# Designing a minibinder for a Gracilibacteria Nudix protein

The target is a Nudix hydrolase domain-containing protein from unclassified Candidatus Gracilibacteria.

Target sequence: MHTKLPVAVVSIVIRNNKILLLKRKNTPWMNGYWGVPGGRLDEGESMTIGAIRELQEEVGLKINEKNINFKSIIQHKDDRGERLYFVIEVVDFLGKPINLELEKCEEIKWFALSNLPENITSQVEICLKVIQNKINYMEFGY

Starting binder: MLTDWELLSKALKFIRKELKDSVRVRVIYSDDKYMEFNAQNDKGEEIILRVYRNGKIKVIYLKRR

Folding the sequences together gives this model.
């Protein structure tokens, strides 16, 4: 039997040494925690296209392939199962972030990287550490 | 006792100092006493690192080029 797992892209959006975080709501996973933009790739969708789509849909930011700085790939296993996600960093973009996911996102906010909220998701914890320490691939939870 | 995230932070900082370029990390073991990490790069360097929840770090294996 061959593995089947979701593939996602998550976007670490940085401006002026601040990270854009989205407060989760109405979700079974880490409700009330600060996460990052991202989601599962649609069928036939590449990481690049998925990242552009998710950023526009969730927070209204316009980016193109030149704005995407690949950082890592994480294969992650936890209580929800397994997933593989691309970690990208975005520092150049057009538009101001706005909350376009009112049902699933309570609030969007810029936080100084030196002063993050205590309740960030496990995904944000991992993503920031692989970026800070230049880890190109990580297996976690196996 | 340190949390998984604190152990991860300590491990990745240690690995970053030891290995450069295309660094790949696997958490190969975890329990209530320590986490253990394997790290490799494209230069054939490798480290196996154990980080205890009391903050102690032990290098199990180290290969340099």
């Amino acid at each position: 039997m061959h593995t089947k797992l979701p593939v996602a892209v998550v976007s670490i959006v940085i401006r002026n040494n601040k990270i854009l975080l989205l407060k989760r709501k109405n979700t079974p996973w880490m409700n009330g925690y600060w996460g990052v933009p991202g989601g599962r790739l649609d069928e036939g969708e590449s990481m690049t296209i998925g990242a552009i789509r998710e950023l526009q849909e969730e927070v209204g930011l316009k980016i193109n392939e030149k704005n995407i700085n690949f950082k890592s790939i994480i294969q992650h296993k936890d209580d929800r199962g397994e997933r593989l996600y691309f970690v990208i960093e975005v520092v150049d973009f057009l538009g101001k972030p706005i909350n376009l996911e009112l049902e699933k996102c309570e609030e969007i906010k810029w936080f100084a990287l030196s002063n993050l909220p205590e309740n960030i998701t496990s995904q944000v914890e991992i993503c920031l550490k692989v970026i800070q320490n230049k880890i190109n691939y990580m297996e976690f939870g196996y | 006792m340190l949390t998984d995230w604190e152990l991860l932070s300590k491990a990745l900082k240690f690995i970053r100092k030891e290995l450069k370029d295309s660094v790949r990390v696997r958490v190969i073991y975890s329990d209530d006493k320590y986490m253990e990490f394997n790290a490799q790069n494209d230069k054939g360097e490798e480290i196996i690192l154990r980080v205890y929840r009391n903050g102690k770090i032990k290098v199990i294996y180290l290969k340099r080029r």

All structures and binding effects here are computed; no binder was made or tested.

## The first strand and the helix

What do Ser9Ala, Asp21Thr and Arg26Tyr do to the starting binder, our initial baseline? Ser9 rests against target Lys129, Asp21 grazes target Asn136, and Arg26 lies against target Glu139. The trial is predicted to bind much worse, and the model cannot place it reliably. Losing a positive charge beside Glu139 may matter, though the changes cannot be separated.

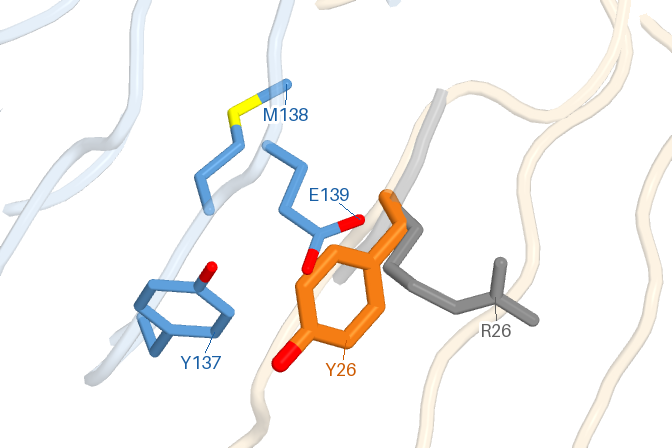
Arg26Tyr overlaid on the baseline pose near target Tyr137, Met138 and Glu139, with the old side chain gray, the new one orange and target residues blue. Throughout, dashed lines are the polar contacts of just the one model drawn; the text goes by what most predictions agree on, which may be fewer bonds.

How do Arg26Ser and Val27Ile fare? Next to Arg26 on the binder's first strand, Val27 forms a backbone hydrogen bond with target Glu139 and touches target Phe140. This variant ranks far lower in the prediction, with no dependable pose. Serine lacks arginine's reach and charge, which again points tentatively to position 26.

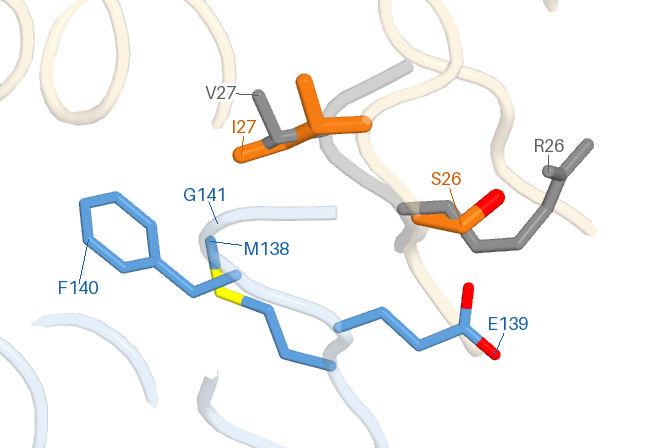
Val27Ile and Arg26Ser beside target Glu139 and Phe140.

What follows from Trp5Phe, Leu8Asn and Leu12Met in the helix? Trp5 covers target Ser122, Glu125, Ile126 and Phe140. Leu8 meets target Lys129 and Met138, and Leu12 meets target Lys129, Asn133 and Ile135. The predicted effect is strongly negative, and the placement is uncertain. Reshaping so much of the helix's hydrophobic face, and making part of it polar, probably spoils the fit.

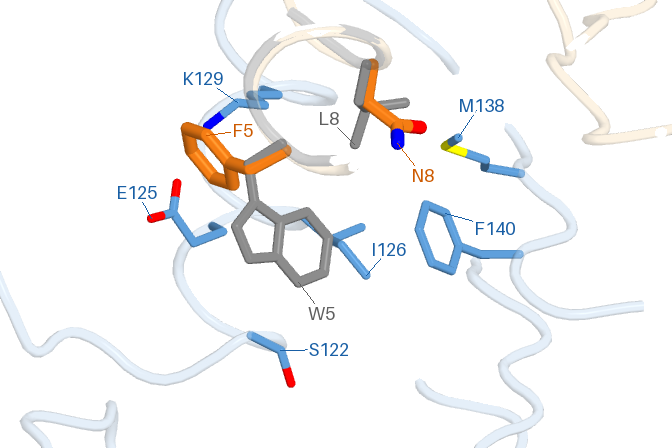
Trp5Phe and Leu8Asn overlaid on the baseline pose near target Ile126, Lys129, Met138 and Phe140.

What about Leu12Gln, Lys13Glu and Asp21Asn? Leu12 is well engaged, while Lys13 only brushes target Asn133 and Asp21 only brushes target Asn136. By the model, the variant is far less likely to bind, and no clear pose emerges. A polar amide replacing leucine against target Ile135 is a plausible cause.

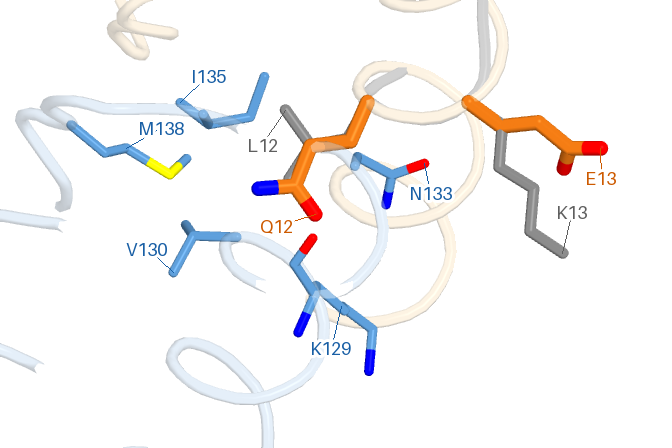
Leu12Gln and Lys13Glu overlaid on the baseline pose near target Lys129, Asn133 and Ile135.

How does the binder respond to Leu8Glu, Arg16Gln and Arg26Lys? Leu8 touches target Met138 and Lys129, and Arg26 touches target Glu139. Arg16 lies against target Asn133 and Lys134, close to the lysine's like charge. The trial is expected to be a weaker binder, and it docks differently. Glu8 now meets target Phe140, Lys26 meets target Tyr142, and Gln16 touches target Lys129 while hydrogen bonding to Gln132 and Asn133. These bonds apparently do not make up for the original packing.

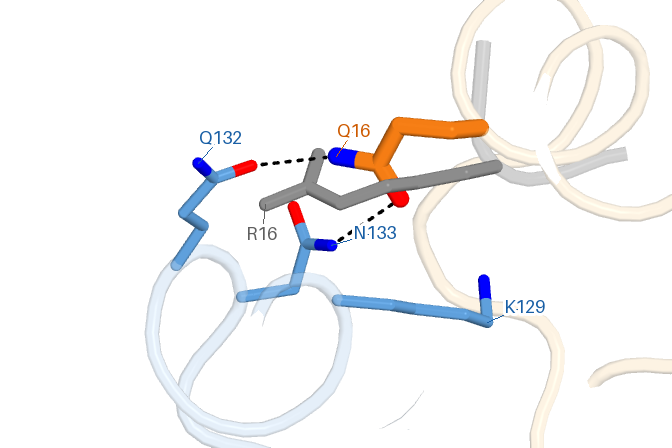
Arg16Gln near target Lys129, Gln132 and Asn133, with the old binder overlaid on the new pose.

What comes of Ser9Gln, Leu12Ile and Lys13Val? The original residues face the target's stretch from Lys129 to Ile135. Predicted binding is much worse, with no trustworthy pose. Isoleucine and valine branch near the backbone and favor helices less than leucine and lysine do, which may contribute.

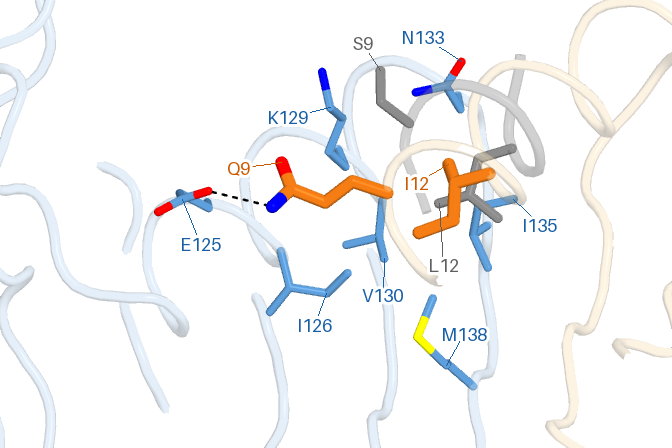
Leu12Ile and Ser9Gln near target Lys129, Asn133 and Ile135.

## Around target Phe140 and the paired strand

What happens with Trp5Ile and Val27Met? Both original residues touch target Phe140, and Trp5 also reaches target Ser122, Glu125 and Ile126. The pair is predicted to bind better and becomes the baseline.

Ile5 keeps only the contacts with Glu125 and Ile126. Met27 retains the backbone bond to Glu139 and extends along target Phe140, Gly141 and Tyr142. Elsewhere, binder Phe37 gains target Phe140, Leu12 gains Met138, and Ser9 hydrogen bonds to Lys129. Binder Leu8 leaves Lys129, and Val23 loses one backbone bond to target Asn136. The smaller residue may let the helix settle while flexible methionine covers the target's tail, but neither change is tested alone.

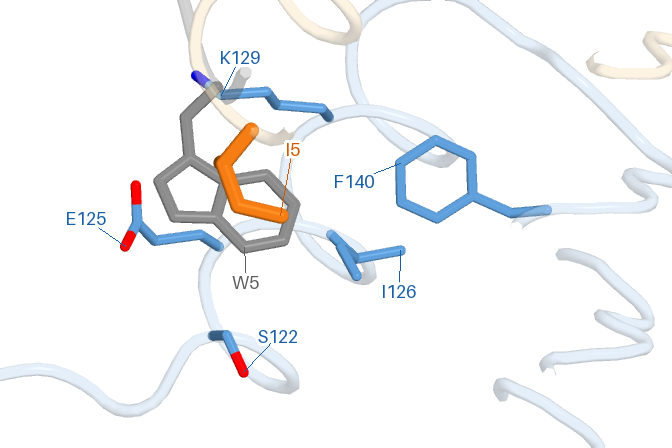
Trp5Ile near target Glu125, Ile126 and Phe140.

Where do Ile5Glu, Arg26Ala and Phe37His lead? These positions touch target Glu125 and Ile126, Glu139, and Phe140, respectively. The prediction ranks the trial far lower and gives no reliable pose. Each change has a possible cost: an acid beside Glu125, no positive partner for Glu139, and a more polar ring against Phe140.

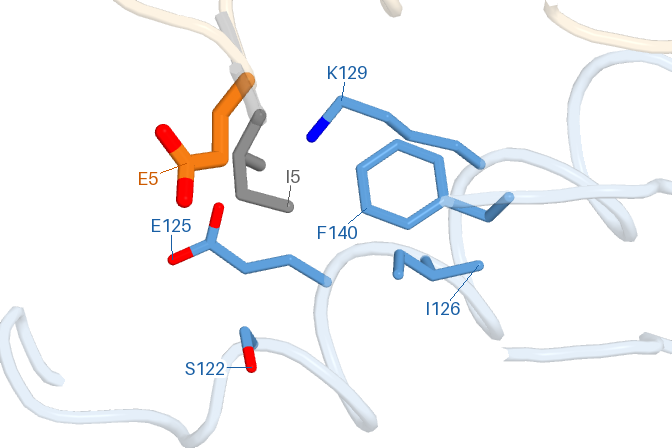
Ile5Glu near target Glu125 and Ile126.

What is the effect of Val23Leu, Arg24Gln and Val25His? Val23 pairs its backbone with target Asn136, and Val25 with Tyr137 and Glu139. Both valines touch target Ile135, Val25 also touches Met138, and Arg24 lies on target Tyr137. The variant is expected to be a much weaker binder, and its position is unresolved. Valine suits strands, and these larger replacements may disturb the backbone pairing.

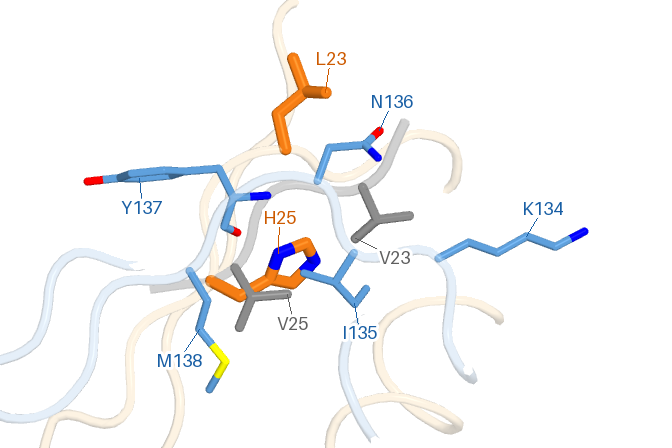
Val25His and Val23Leu beside target Ile135 through Met138.

## Along the target's Asn133 to Asn136 turn

How do Ser9Thr, Lys13Asn and Ser22Gln compare with the baseline? Ser9 hydrogen bonds to target Lys129, while Lys13 and Ser22 make only glancing contact with target Asn133 and Asn136. The predicted effect is positive, so all three changes carry forward.

Thr9 stays against Lys129 without the hydrogen bond, Asn13 hydrogen bonds to Asn133, and Gln22 lies against target Lys134 and Asn136. Binder Val23 adds a backbone bond to Lys134, although Leu8 loses target Ile126. The neutral amides seem to suit this polar turn, though the credit belongs to the set.

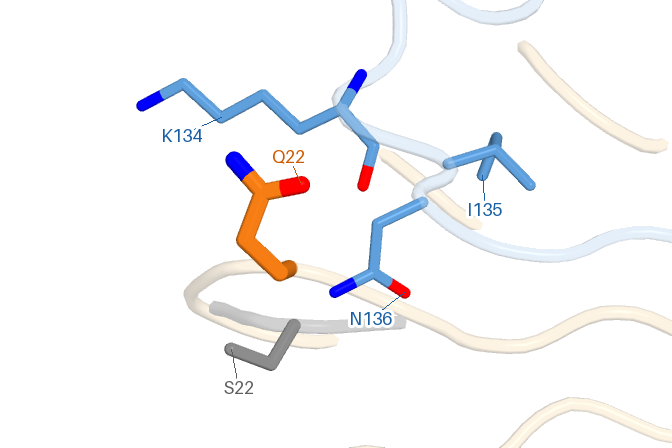
Ser22Gln beside target Lys134, Ile135 and Asn136.

What do Leu12Lys, Arg16Gln and Gln22Asn bring? Leu12 now sits among target Lys129, Asn133, Ile135 and Met138, while Arg16 and Gln22 both touch target Lys134. The model finds binding far less likely and settles on no pose. Lysine at 12 would put a charge against hydrophobic residues and near Lys129, a likely penalty.

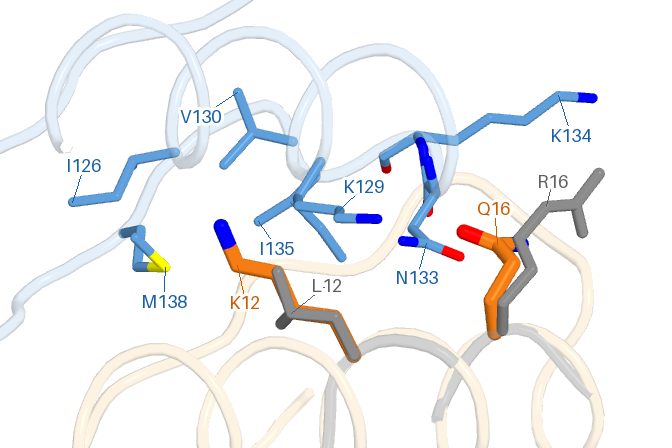
Leu12Lys and Arg16Gln overlaid on the baseline pose near target Lys129, Lys134, Ile135 and Met138.

How about Leu8Phe, Arg24Lys and Phe37Ile? Leu8 touches target Met138 and Phe140, Arg24 touches Tyr137, and Phe37 touches Phe140. The trial is predicted to bind much worse, without a credible pose. Each change preserves hydrophobicity or charge, so shape probably matters too.

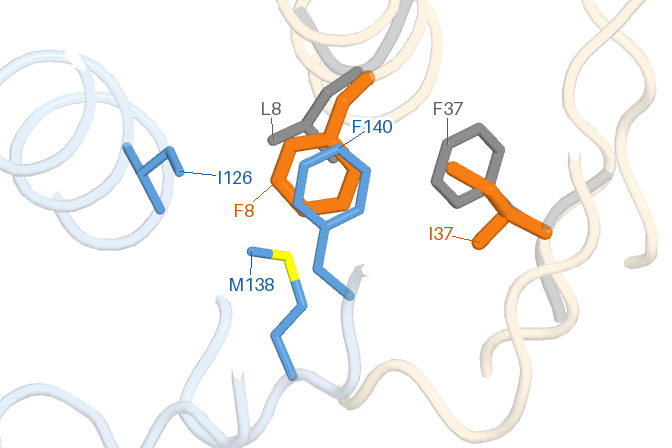
Leu8Phe and Phe37Ile overlaid on the baseline pose near target Met138 and Phe140.

What results from Arg16Gln with Val23Ile? Arg16 contacts target Asn133 and Lys134. Val23 touches target Ile135 and forms backbone bonds to Lys134 and Asn136. The variant ranks lower in predicted binding. Ile23 keeps those interactions, but Gln16 touches only Asn133. Binder Gln22 loses both its contacts, while Asp21 picks up Lys134. Thinner coverage of the turn may outweigh any relief from charge repulsion.

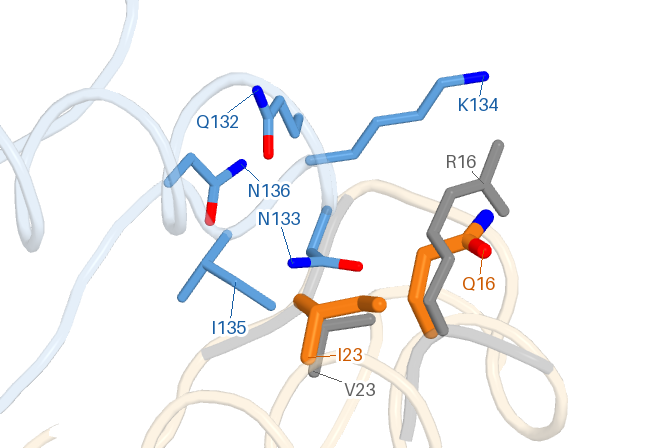
Val23Ile and Arg16Gln beside target Asn133 through Asn136.

What do Asp4Glu, Leu8Ala and Val25Ile do together? Asp4 skims target Phe140, Leu8 meets Met138 and Phe140, and Val25 meets Ile135 and Met138 from the paired strand. A much weaker binder is expected, with no firm placement. Alanine may leave a gap beside Met138, and isoleucine may crowd the strand.

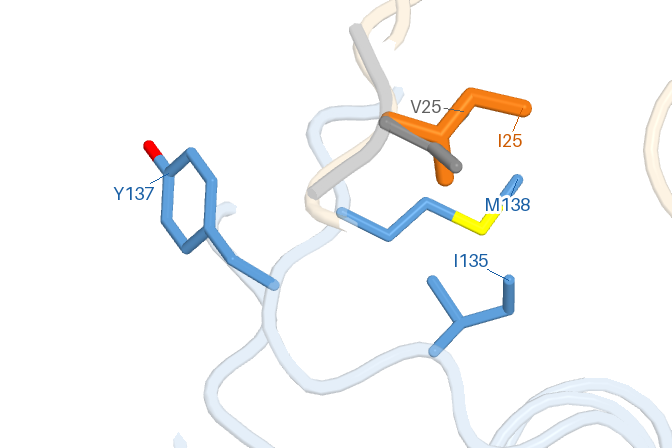
Val25Ile near target Ile135, Tyr137 and Met138.

How do Leu12Ile, Arg16Glu and Gln22Met perform? Between them, the original residues cover target Lys129, Asn133 through Asn136, and Met138. The predicted effect is negative. Ile12 misses Met138, while Glu16 and Met22 barely reach the turn. Binder Val23 loses its Lys134 bond and Ile135 contact, and Asn13 switches its hydrogen bond from Asn133 to Lys129. Binder Ile5 and Leu8 gain target Phe140 and Ile126, respectively, but this seems not to offset the loosened turn. Glutamate forms no salt bridge with Lys134.

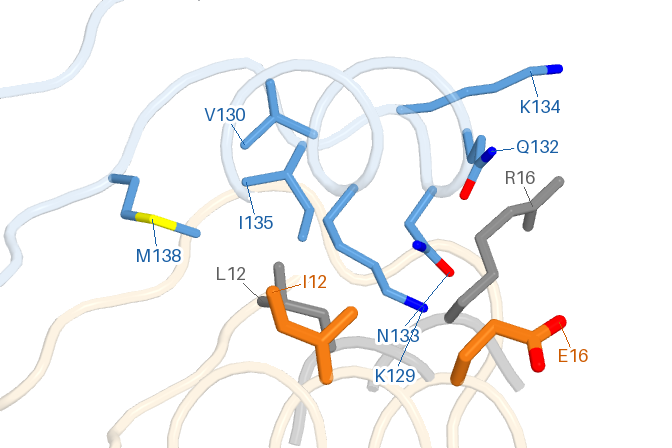
Leu12Ile and Arg16Glu near target Asn133, Lys134, Ile135 and Met138.

## Facing the target's helix

What happens with Ile5Leu and Arg24Val? Ile5 touches target Glu125 and Ile126, and Arg24 lies on target Tyr137. By the model, this trial is much less likely to bind. Leu5 adds target Ser122, and Val24 still touches Tyr137. Binder Gln22 loses its contacts, and Val23 trades its backbone bond with target Lys134 for another to Asn136. The loosened turn may contribute, but the contacts do not explain so large a drop.

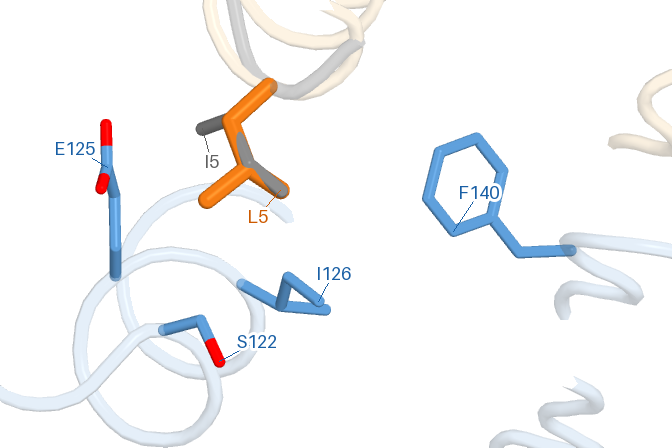
Ile5Leu near target Ser122, Glu125 and Ile126.

What is the outcome of Asp4Tyr, Thr9Trp and Phe37Met? Asp4 grazes target Phe140, Thr9 touches Lys129, and Phe37 rests on Phe140. The variant is predicted to bind far worse. Tyr4 meets Phe140 and hydrogen bonds to the backbone of target Gly141. Trp9 hydrogen bonds to target Glu125 and covers Ile126 and Lys129. However, Met37 holds no steady contact, binder Ile5 shifts from Glu125 and Ile126 to Phe140, and Leu12 leaves Lys129. The bulky rings probably displace existing packing.

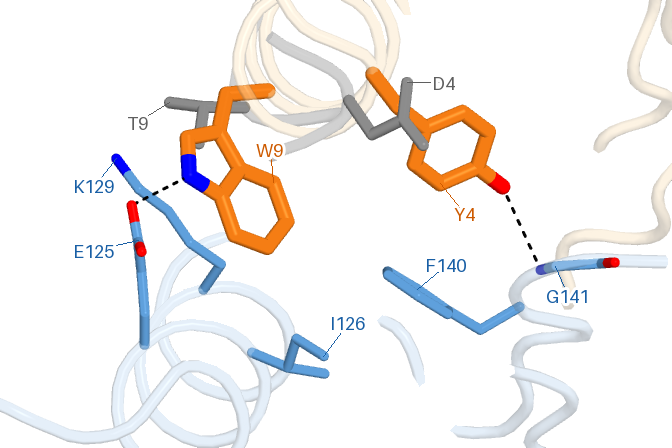
Thr9Trp and Asp4Tyr near target Glu125, Lys129, Phe140 and Gly141.

## The complete interface

The best design carries Trp5Ile, Ser9Thr, Lys13Asn, Ser22Gln and Val27Met. It is predicted to bind far better than the start, with a confidently modelled interface.

Final binder: MLTDIELLTKALNFIRKELKDQVRVRMIYSDDKYMEFNAQNDKGEEIILRVYRNGKIKVIYLKRR

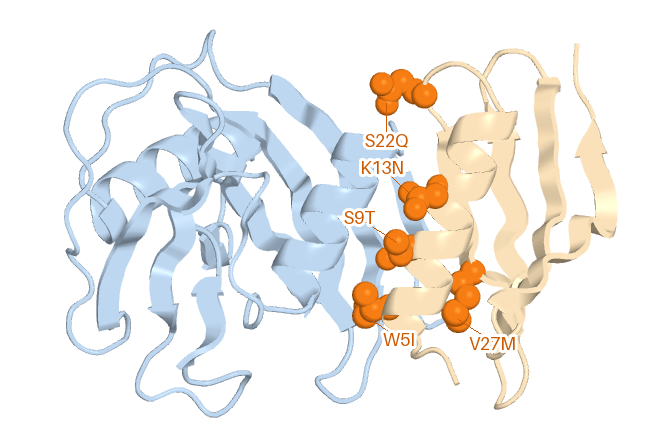
The final complex, with the target pale blue, the binder pale orange and side chains that differ from the start as orange spheres.

Every trial combines changes, so preferences at single positions are inferences. The predictions favor a binder strand that pairs with the target backbone between Lys134 and Glu139, with compact valines at 23 and 25 against target Ile135 and Met138. They also favor arginines at 24 and 26, beside target Tyr137 and Glu139.

Hydrophobic packing carries much of the rest. Binder Ile5 faces target Ile126, Leu8 and Leu12 cover target Met138, and Met27, Met35 and Phe37 surround target Phe140. At the polar edge, the model favors a small Thr9 against target Lys129, with Asn13, Gln22 and the long Arg16 along the turn from Asn133 to Asn136.

The predictions argue against polar or charged residues at 5, 8 and 12, replacing Phe37, and adding bulky rings at 4 and 9. Even conservative changes appear risky where the fit is close, and new contacts seem to be worth little when they displace established ones.